# A nanobody against methylated-DNA--protein-cysteine methyltransferase, one side chain at a time

The surface covered by this nanobody was a largely hydrophobic patch of helices and loops, with two aspartates among its nonpolar side chains. It belonged to methylated-DNA--protein-cysteine methyltransferase, a DNA repair protein from Enterobacterales. All structures and changes in binding described here were computed, and none was measured.

Target sequence: MHYAHYHSPFGPLLLVADAVGLRQLWLPNELISRVIPSSWRLDEAYPLLSRTRSLLDAYFAGQRPDWRALPLAPQGTPFQQQVWQQLCTLPYGESSHYAALAEQLGNPRAVRAVGGAVGRNPIAILIPCHRILGKAGNLTGYSGGLAIKQALLDLEGIPYRA

Starting nanobody: ELQLVESGGGLVQAGGSLTVSCAASGRTFSRYNIAWSRQAPGKERELVAGIISMGYTTYADTVKGRFTISRDNAKNTLYLQMNSLKPEDTAMYYCAATKKLRLDRLEGFAYWGQGTQVTVSG

Co-folded model of the target and the binder:
């Protein structure tokens, strides 16, 4: 595992990758609350992490980078991976809700399990769980806190109820 | 349709202090990221300080430690407290607003005020 820091508008992020792909993105609150394993190596020059930082620069500047140019390799159960793959189909500037996501996965009764998987998203921003709102457009929750979720939605021009 | 109006500019002696203000119209001011820029005579406009909606700030190296940006969302007002002023701080000061999170590039700002003049003598 290679990791690098990224200085974001919200404070420091952590990016984690290996030879398979990008594994994790930690938001500032997660960086405070988590311990970086001693087996991981700080590698600011790792090519995938360097490319990821360049695309994040573009994203925070209001551009629309294509995250599919990066090999995303989140770790999770087969169900979690299906949910995260479905989230990646949600376009920049658009929102959805948990029930719609469950229906798209062919299991409209799995809304609670879908919500659990969305909340366990290991690659924030690039897997766009911030684009999932409540059915009335309310914010619901976000692993990085509602202030970051609101800032990402405002950046993308997505309407919501605060 | 955010409108921005600067005020508080004036003449001040070197080493002195001044606060400029930017009044915004619109109930969504709290969701905007706001910055101060300045343009000195014969020079290009430059970003001075920025503050995002959640309160994090950035500063140009030339003003770090001397200037403080703040916002009062209840009053829809942005402030720039300028301390230890130097003649090279003489410029027209503009506030600007964006939904973008990078506040270090002029082309990213959608709304601009008309400016307030700050002149540092001496």
């Amino acid at each position: 595992m290679h990791y690098a820091h990224y200085h974001s508008p919200f404070g420091p992020l952590l990016l984690v990758a290996d030879a398979v792909g990008l594994r994790q993105l930690w938001l500032p609150n997660e960086l405070i609350s988590r311990v970086i394993p001693s087996s991981w190596r700080l590698d600011e020059a790792y090519p995938l992490l360097s490319r990821t930082r360049s695309l994040l620069d573009a994203y925070f500047a209001g551009q629309r980078p294509d995250w599919r140019a990066l090999p995303l390799a989140p770790q999770g159960t087969p169900f979690q991976q299906q949910v995260w793959q479905q989230l990646c189909t949600l376009p920049y500037g658009e929102s959805s809700h948990y029930a719609a996501l469950a229906e798209q996965l062919g299991n409209p009764r799995a809304v609670r399990a879908v919500g659990g998987a969305v909340g366990r998203n290991p690659i924030a921003i690039l897997i766009p769980c911030h684009r999932i709102l409540g059915k009335a457009g309310n914010l619901t929750g976000y692993s990085g806190g509602l202030a970051i979720k609101q800032a990402l939605l405002d950046l993308e021009g997505i309407p919501y109820r605060a | 349709e955010l409108q921005l109006v600067e005020s508080g500019g004036g003449l001040v002696q070197a080493g002195g202090s001044l606060t400029v203000s930017c009044a915004a119209s619109g109930r969504t001011f709290s969701r905007y990221n706001i910055a101060w820029s300045r343009q000195a005579p014969g020079k290009e406009r430059e970003l001075v300080a920025g503050i995002i909606s959640m309160g994090y700030t950035t500063y140009a190296d030339t003003v770090k430690g001397r200037f403080t940006i703040s916002r009062d969302n209840a009053k829809n007002t942005l402030y720039l407290q300028m301390n230890s002023l130097k003649p090279e701080d003489t410029a027209m000061y503009y506030c600007a607003a964006t939904k973008k999170l990078r506040l270090d590039r002029l082309e990213g700002f959608a709304y601009w005020g008309q400016g307030t003049q700050v002149t540092v003598s001496g």

Residues are numbered sequentially along each chain, without an antibody numbering scheme. Each mutant was made from, and compared with, the best design so far.

## CDR3 position 100

The binder replacement K100W was predicted to diminish binding. Neither the starting nanobody nor this mutant could be placed reliably on the target, so there were no contacts to explain the difference.

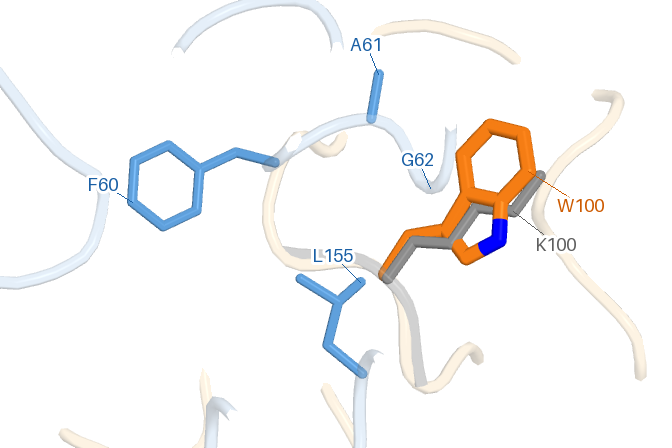
K100W is shown with the old side chain in gray, the new one in orange, and target Phe60, Ala61, Gly62 and Leu155 in blue. Only one of the repeated predictions is pictured each time, with dashes for its possible hydrogen bonds; only those that persist from model to model count as bonds in the text.

With K100V, predicted binding was stronger, and this became the best design so far. The nanobody now took up a well-defined position, with Val100 resting against target Ala61. A short, branched hydrocarbon probably suited that small nonpolar surface better than a long, charged lysine or a bulky tryptophan.

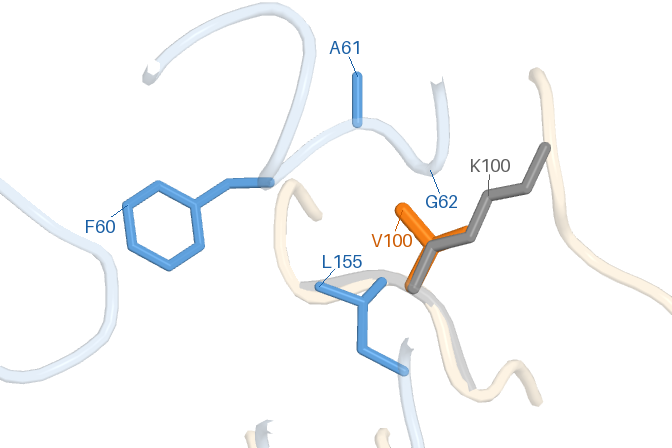
K100V is shown beside target Phe60, Ala61, Gly62 and Leu155.

## Polar contacts in CDR1 and CDR2

R31Y made predicted binding much weaker. Arg31 in CDR1 had lain against target Asp154 and Tyr160, forming a salt bridge with the first and a hydrogen bond with the second. The mutant had no dependable binding geometry. Tyrosine can donate a hydrogen bond, but it lacks the positive charge that likely made arginine a good neighbour for the aspartate.

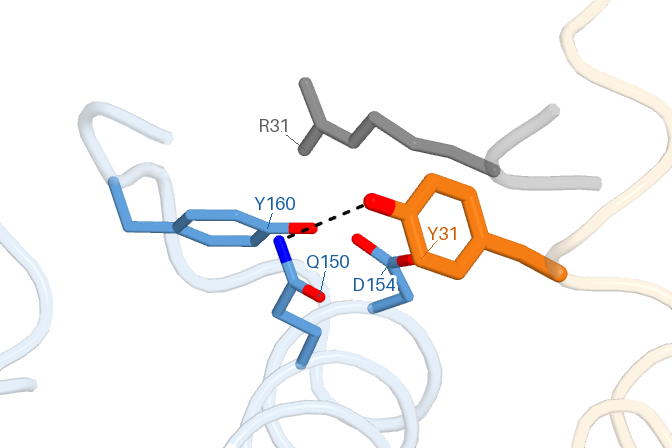
R31Y is shown with target Gln150, Asp154 and Tyr160.

In CDR2, Y56W was predicted to diminish binding sharply. Tyr56 had touched target Phe10 and hydrogen-bonded to its backbone, whereas the tryptophan mutant could not be positioned with confidence. The larger indole may have been unable to fit against this loop in the same way.

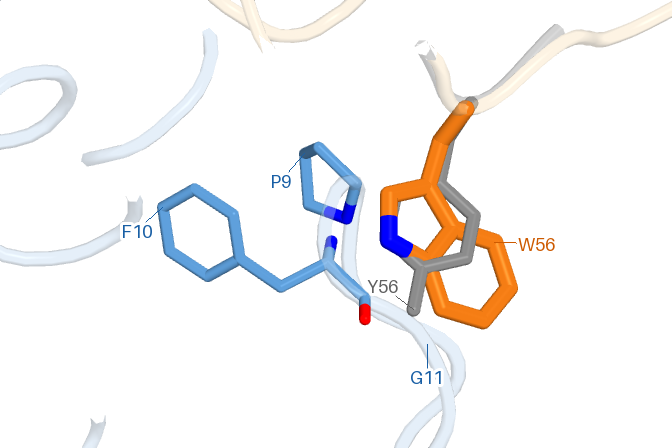
Y56W is shown next to target Pro9, Phe10 and Gly11.

## CDR3 around target Ala61, and CDR1

G108Y was predicted to boost binding and was carried forward with Val100. Gly108 had made no lasting contact with the target, while Tyr108 reached target Ala61. Elsewhere, binder Arg102 gained contact with target Asp57, and binder Lys99 lost its contact and salt bridge with target Asp154. The added packing apparently outweighed that loss.

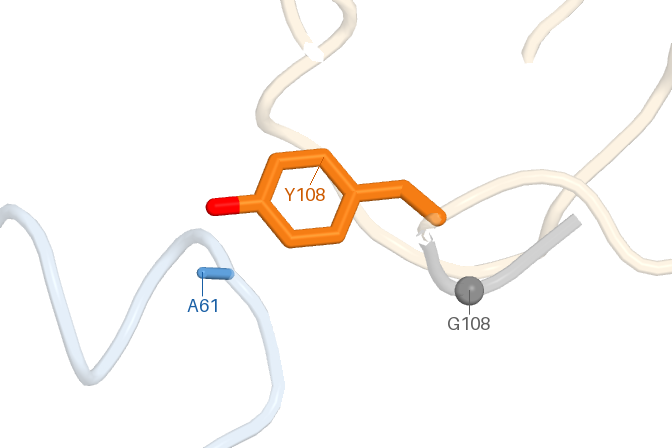
G108Y is shown with target Ala61.

Enlarging that ring with Y108W gave weaker predicted binding, so tyrosine stayed. Trp108 still met target Ala61, and binder Tyr56 even gained a contact with target Pro9. The contacts did not account for the decline.

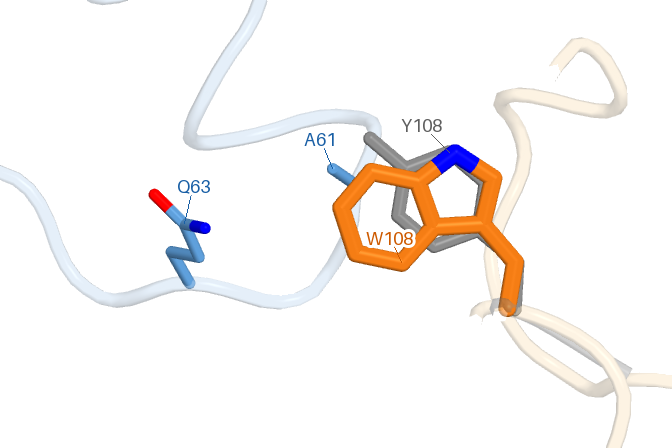
Y108W is shown beside target Ala61 and Gln63.

Predicted binding was far weaker after R102G. Binder Arg102 had stretched across target Asp57, Phe60 and Ala61, with a hydrogen bond to the Asp57 backbone and a main-chain hydrogen bond to the Phe60 backbone. With glycine, no reliable complex emerged. Removing the side chain probably both cost packing and loosened CDR3.

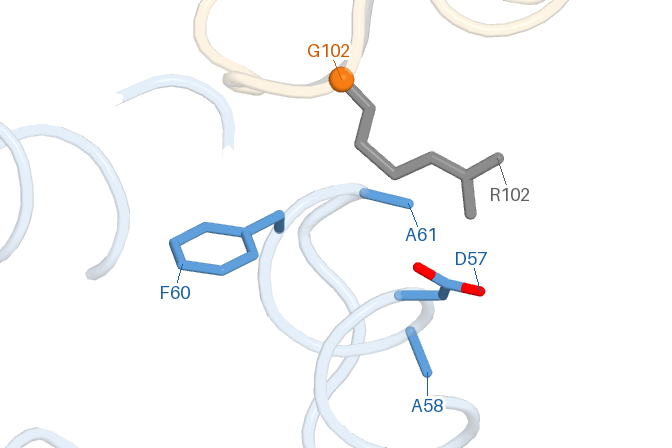
R102G is shown with target Asp57, Ala58, Phe60 and Ala61.

Back in CDR1, R31F was predicted to diminish binding greatly. Arg31 had provided a salt bridge to target Asp154 and a contact with target Tyr160, and phenylalanine left the nanobody's placement uncertain. Together with R31Y, this suggested that a neutral aromatic ring was a poor substitute for a flexible cation here.

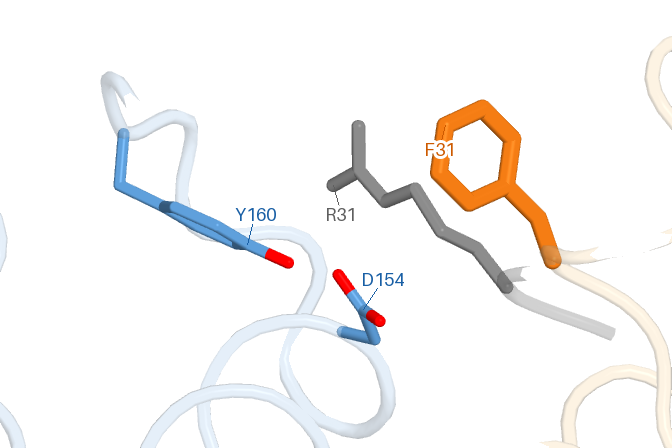
R31F is shown next to target Asp154 and Tyr160.

R102Q left predicted binding essentially unchanged, and arginine was retained. Gln102 kept the main-chain hydrogen bond with target Phe60 and the packing against Phe60 and Ala61, but no longer engaged Asp57. Set beside the glycine result, this implied that a side chain supporting those remaining contacts mattered more than its charge. Binder Arg31 also lost its salt bridge to target Asp154, so that bridge alone probably did not explain the large penalties at position 31.

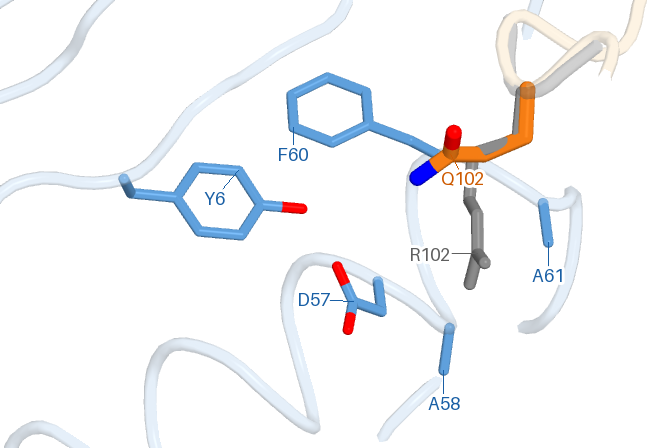
R102Q is shown with target Tyr6, Asp57, Ala58, Phe60 and Ala61.

## The aliphatic residues of CDR3

The isomeric replacement L101I made predicted binding much weaker. Binder Leu101 had sat among target Pro9, Phe10, Phe60, Ala151 and Leu155, while its backbone hydrogen-bonded to that of Phe60. The isoleucine mutant found no convincing position on the target. Isoleucine has the same volume but branches closer to the backbone, which may have spoiled the fit in this hydrophobic pocket.

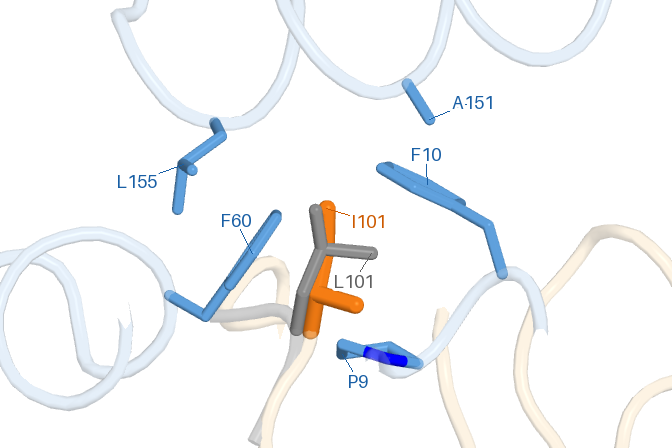
L101I is shown among target Pro9, Phe10, Phe60, Ala151 and Leu155.

Next door, V100M was predicted to diminish binding severely. Valine's contact with target Ala61 gave way to a poorly defined complex. Methionine is nonpolar too, so hydrophobicity alone seemed insufficient. As with lysine and tryptophan, its side chain may have been too long for the site.

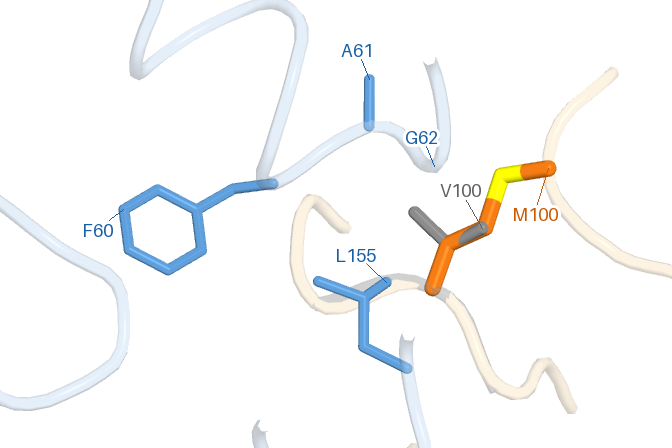
V100M is shown beside target Phe60, Ala61, Gly62 and Leu155.

## CDR2 around target Pro9 and Phe10

With M54Y, predicted binding was weaker. Tyr54 touched the same target residues as Met54 had, namely Phe10, Ala147 and Ile148, and binder Val100 gained contact with target Gly62. No contact was lost to explain the result, although a flat ring with a polar tip may have matched this nonpolar surface less well.

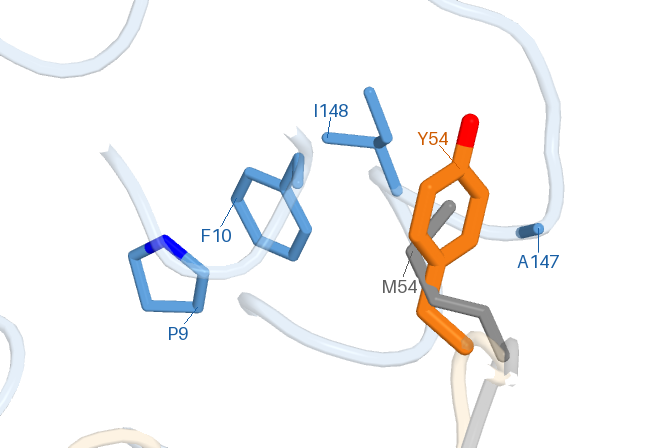
M54Y is shown with target Pro9, Phe10, Ala147 and Ile148.

Y56F, which removed a hydroxyl, was predicted to diminish binding. Phe56 lay against target Phe10 and Gly11 but could not make tyrosine's hydrogen bond to the Phe10 backbone. The salt bridge between binder Arg31 and target Asp154 also disappeared. The hydroxyl therefore seemed useful, though its effect may not have been purely local.

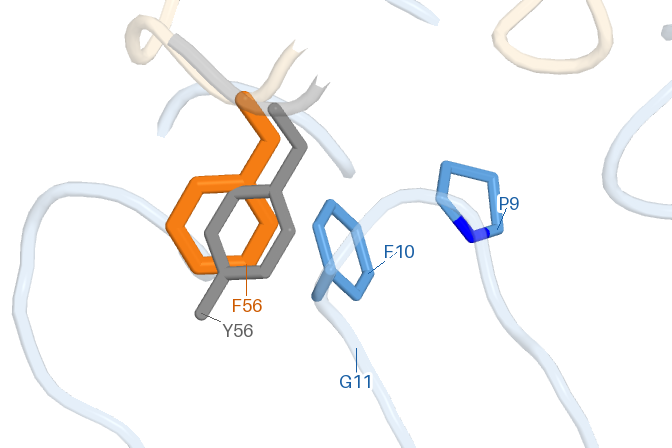
Y56F is shown next to target Pro9, Phe10 and Gly11.

I52M led to weaker predicted binding. Met52 preserved isoleucine's contact with target Pro9, but binder Tyr56 stopped packing against target Phe10. The more rigid isoleucine may have helped hold its CDR2 neighbours in place.

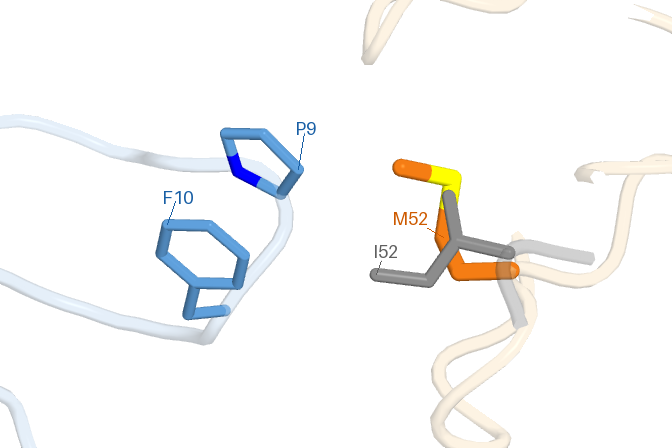
I52M is shown beside target Pro9 and Phe10.

M54I was predicted to boost binding greatly, and it joined Val100 and Tyr108 in the best design so far. Ile54 kept methionine's contacts with target Phe10, Ala147 and Ile148 and added Ala151. Binder Val100 also reached target Gly62, but that had happened with M54Y too. The likelier source of the gain was a compact, branched side chain fitting the target helix more closely than either methionine or tyrosine.

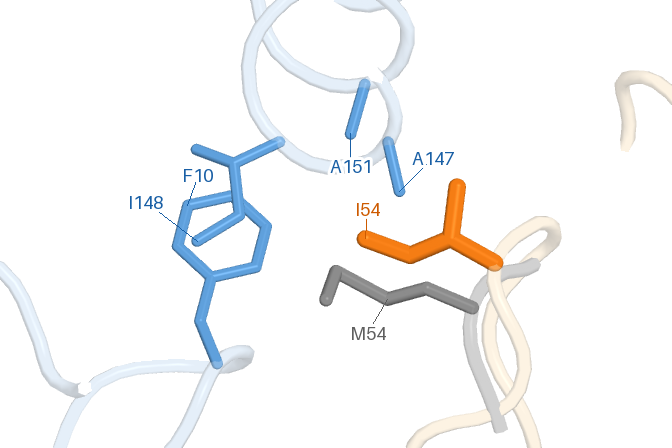
M54I is shown with target Phe10, Ala147, Ile148 and Ala151.

## CDR3 beside target Ala61 and Gly62

Predicted binding was weaker with V100P, so valine was kept. Both residues touched target Ala61 and Gly62, leaving the difference unexplained by contacts. Proline is compact, but its ring restricts the backbone and may have strained the loop just before binder Leu101.

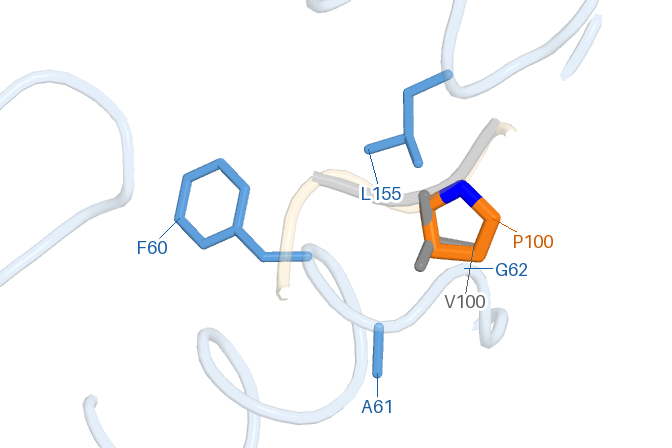
V100P is shown beside target Phe60, Ala61, Gly62 and Leu155.

## The interface as a whole

The best design overall carried M54I+K100V+G108Y. Its predicted binding was far stronger than that of the starting nanobody, and its interface was modelled with confidence.

Final nanobody: ELQLVESGGGLVQAGGSLTVSCAASGRTFSRYNIAWSRQAPGKERELVAGIISIGYTTYADTVKGRFTISRDNAKNTLYLQMNSLKPEDTAMYYCAATKVLRLDRLEYFAYWGQGTQVTVSG

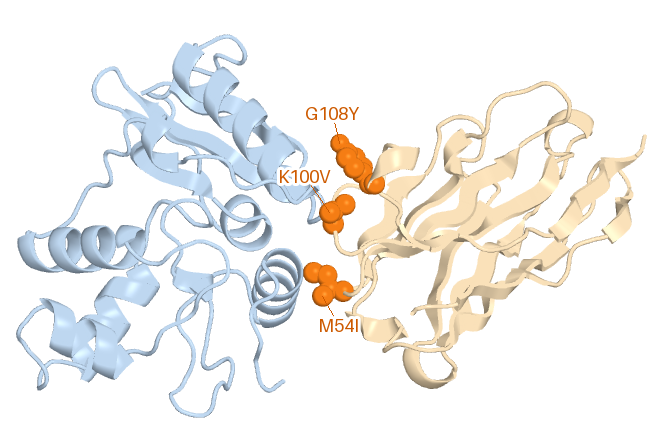
The whole final complex is shown with the target in pale blue, the binder in pale orange and the side chains that differ from the start as orange spheres.

The predictions favored a hydrophobic centre built from precisely shaped side chains. Binder Leu101 occupied the pocket around target Phe10 and Phe60, Ile54 covered target Phe10, Ala147, Ile148 and Ala151, and Ile52 met target Pro9 and Phe10. Over target Ala61, the preferred binder residues were a small, branched valine at 100 and a tyrosine at 108.

Around that centre, they favored main-chain hydrogen bonds from binder positions 101 and 102 to target Phe60, with either arginine or glutamine at 102. Arginine was preferred at binder position 31, facing target Asp154 and Tyr160. Tyrosine was preferred at 56, although in the final complex it touched target Phe10 without the earlier hydrogen bond.

The binder choices they disfavored were aromatic rings at 31 or 54, methionine at 52, long side chains or proline at 100, glycine at 102, and tryptophan in place of tyrosine at 56 or 108. Even conservative replacements such as L101I and Y56F were predicted to diminish binding, so a similar side chain was not necessarily a safe one against this target.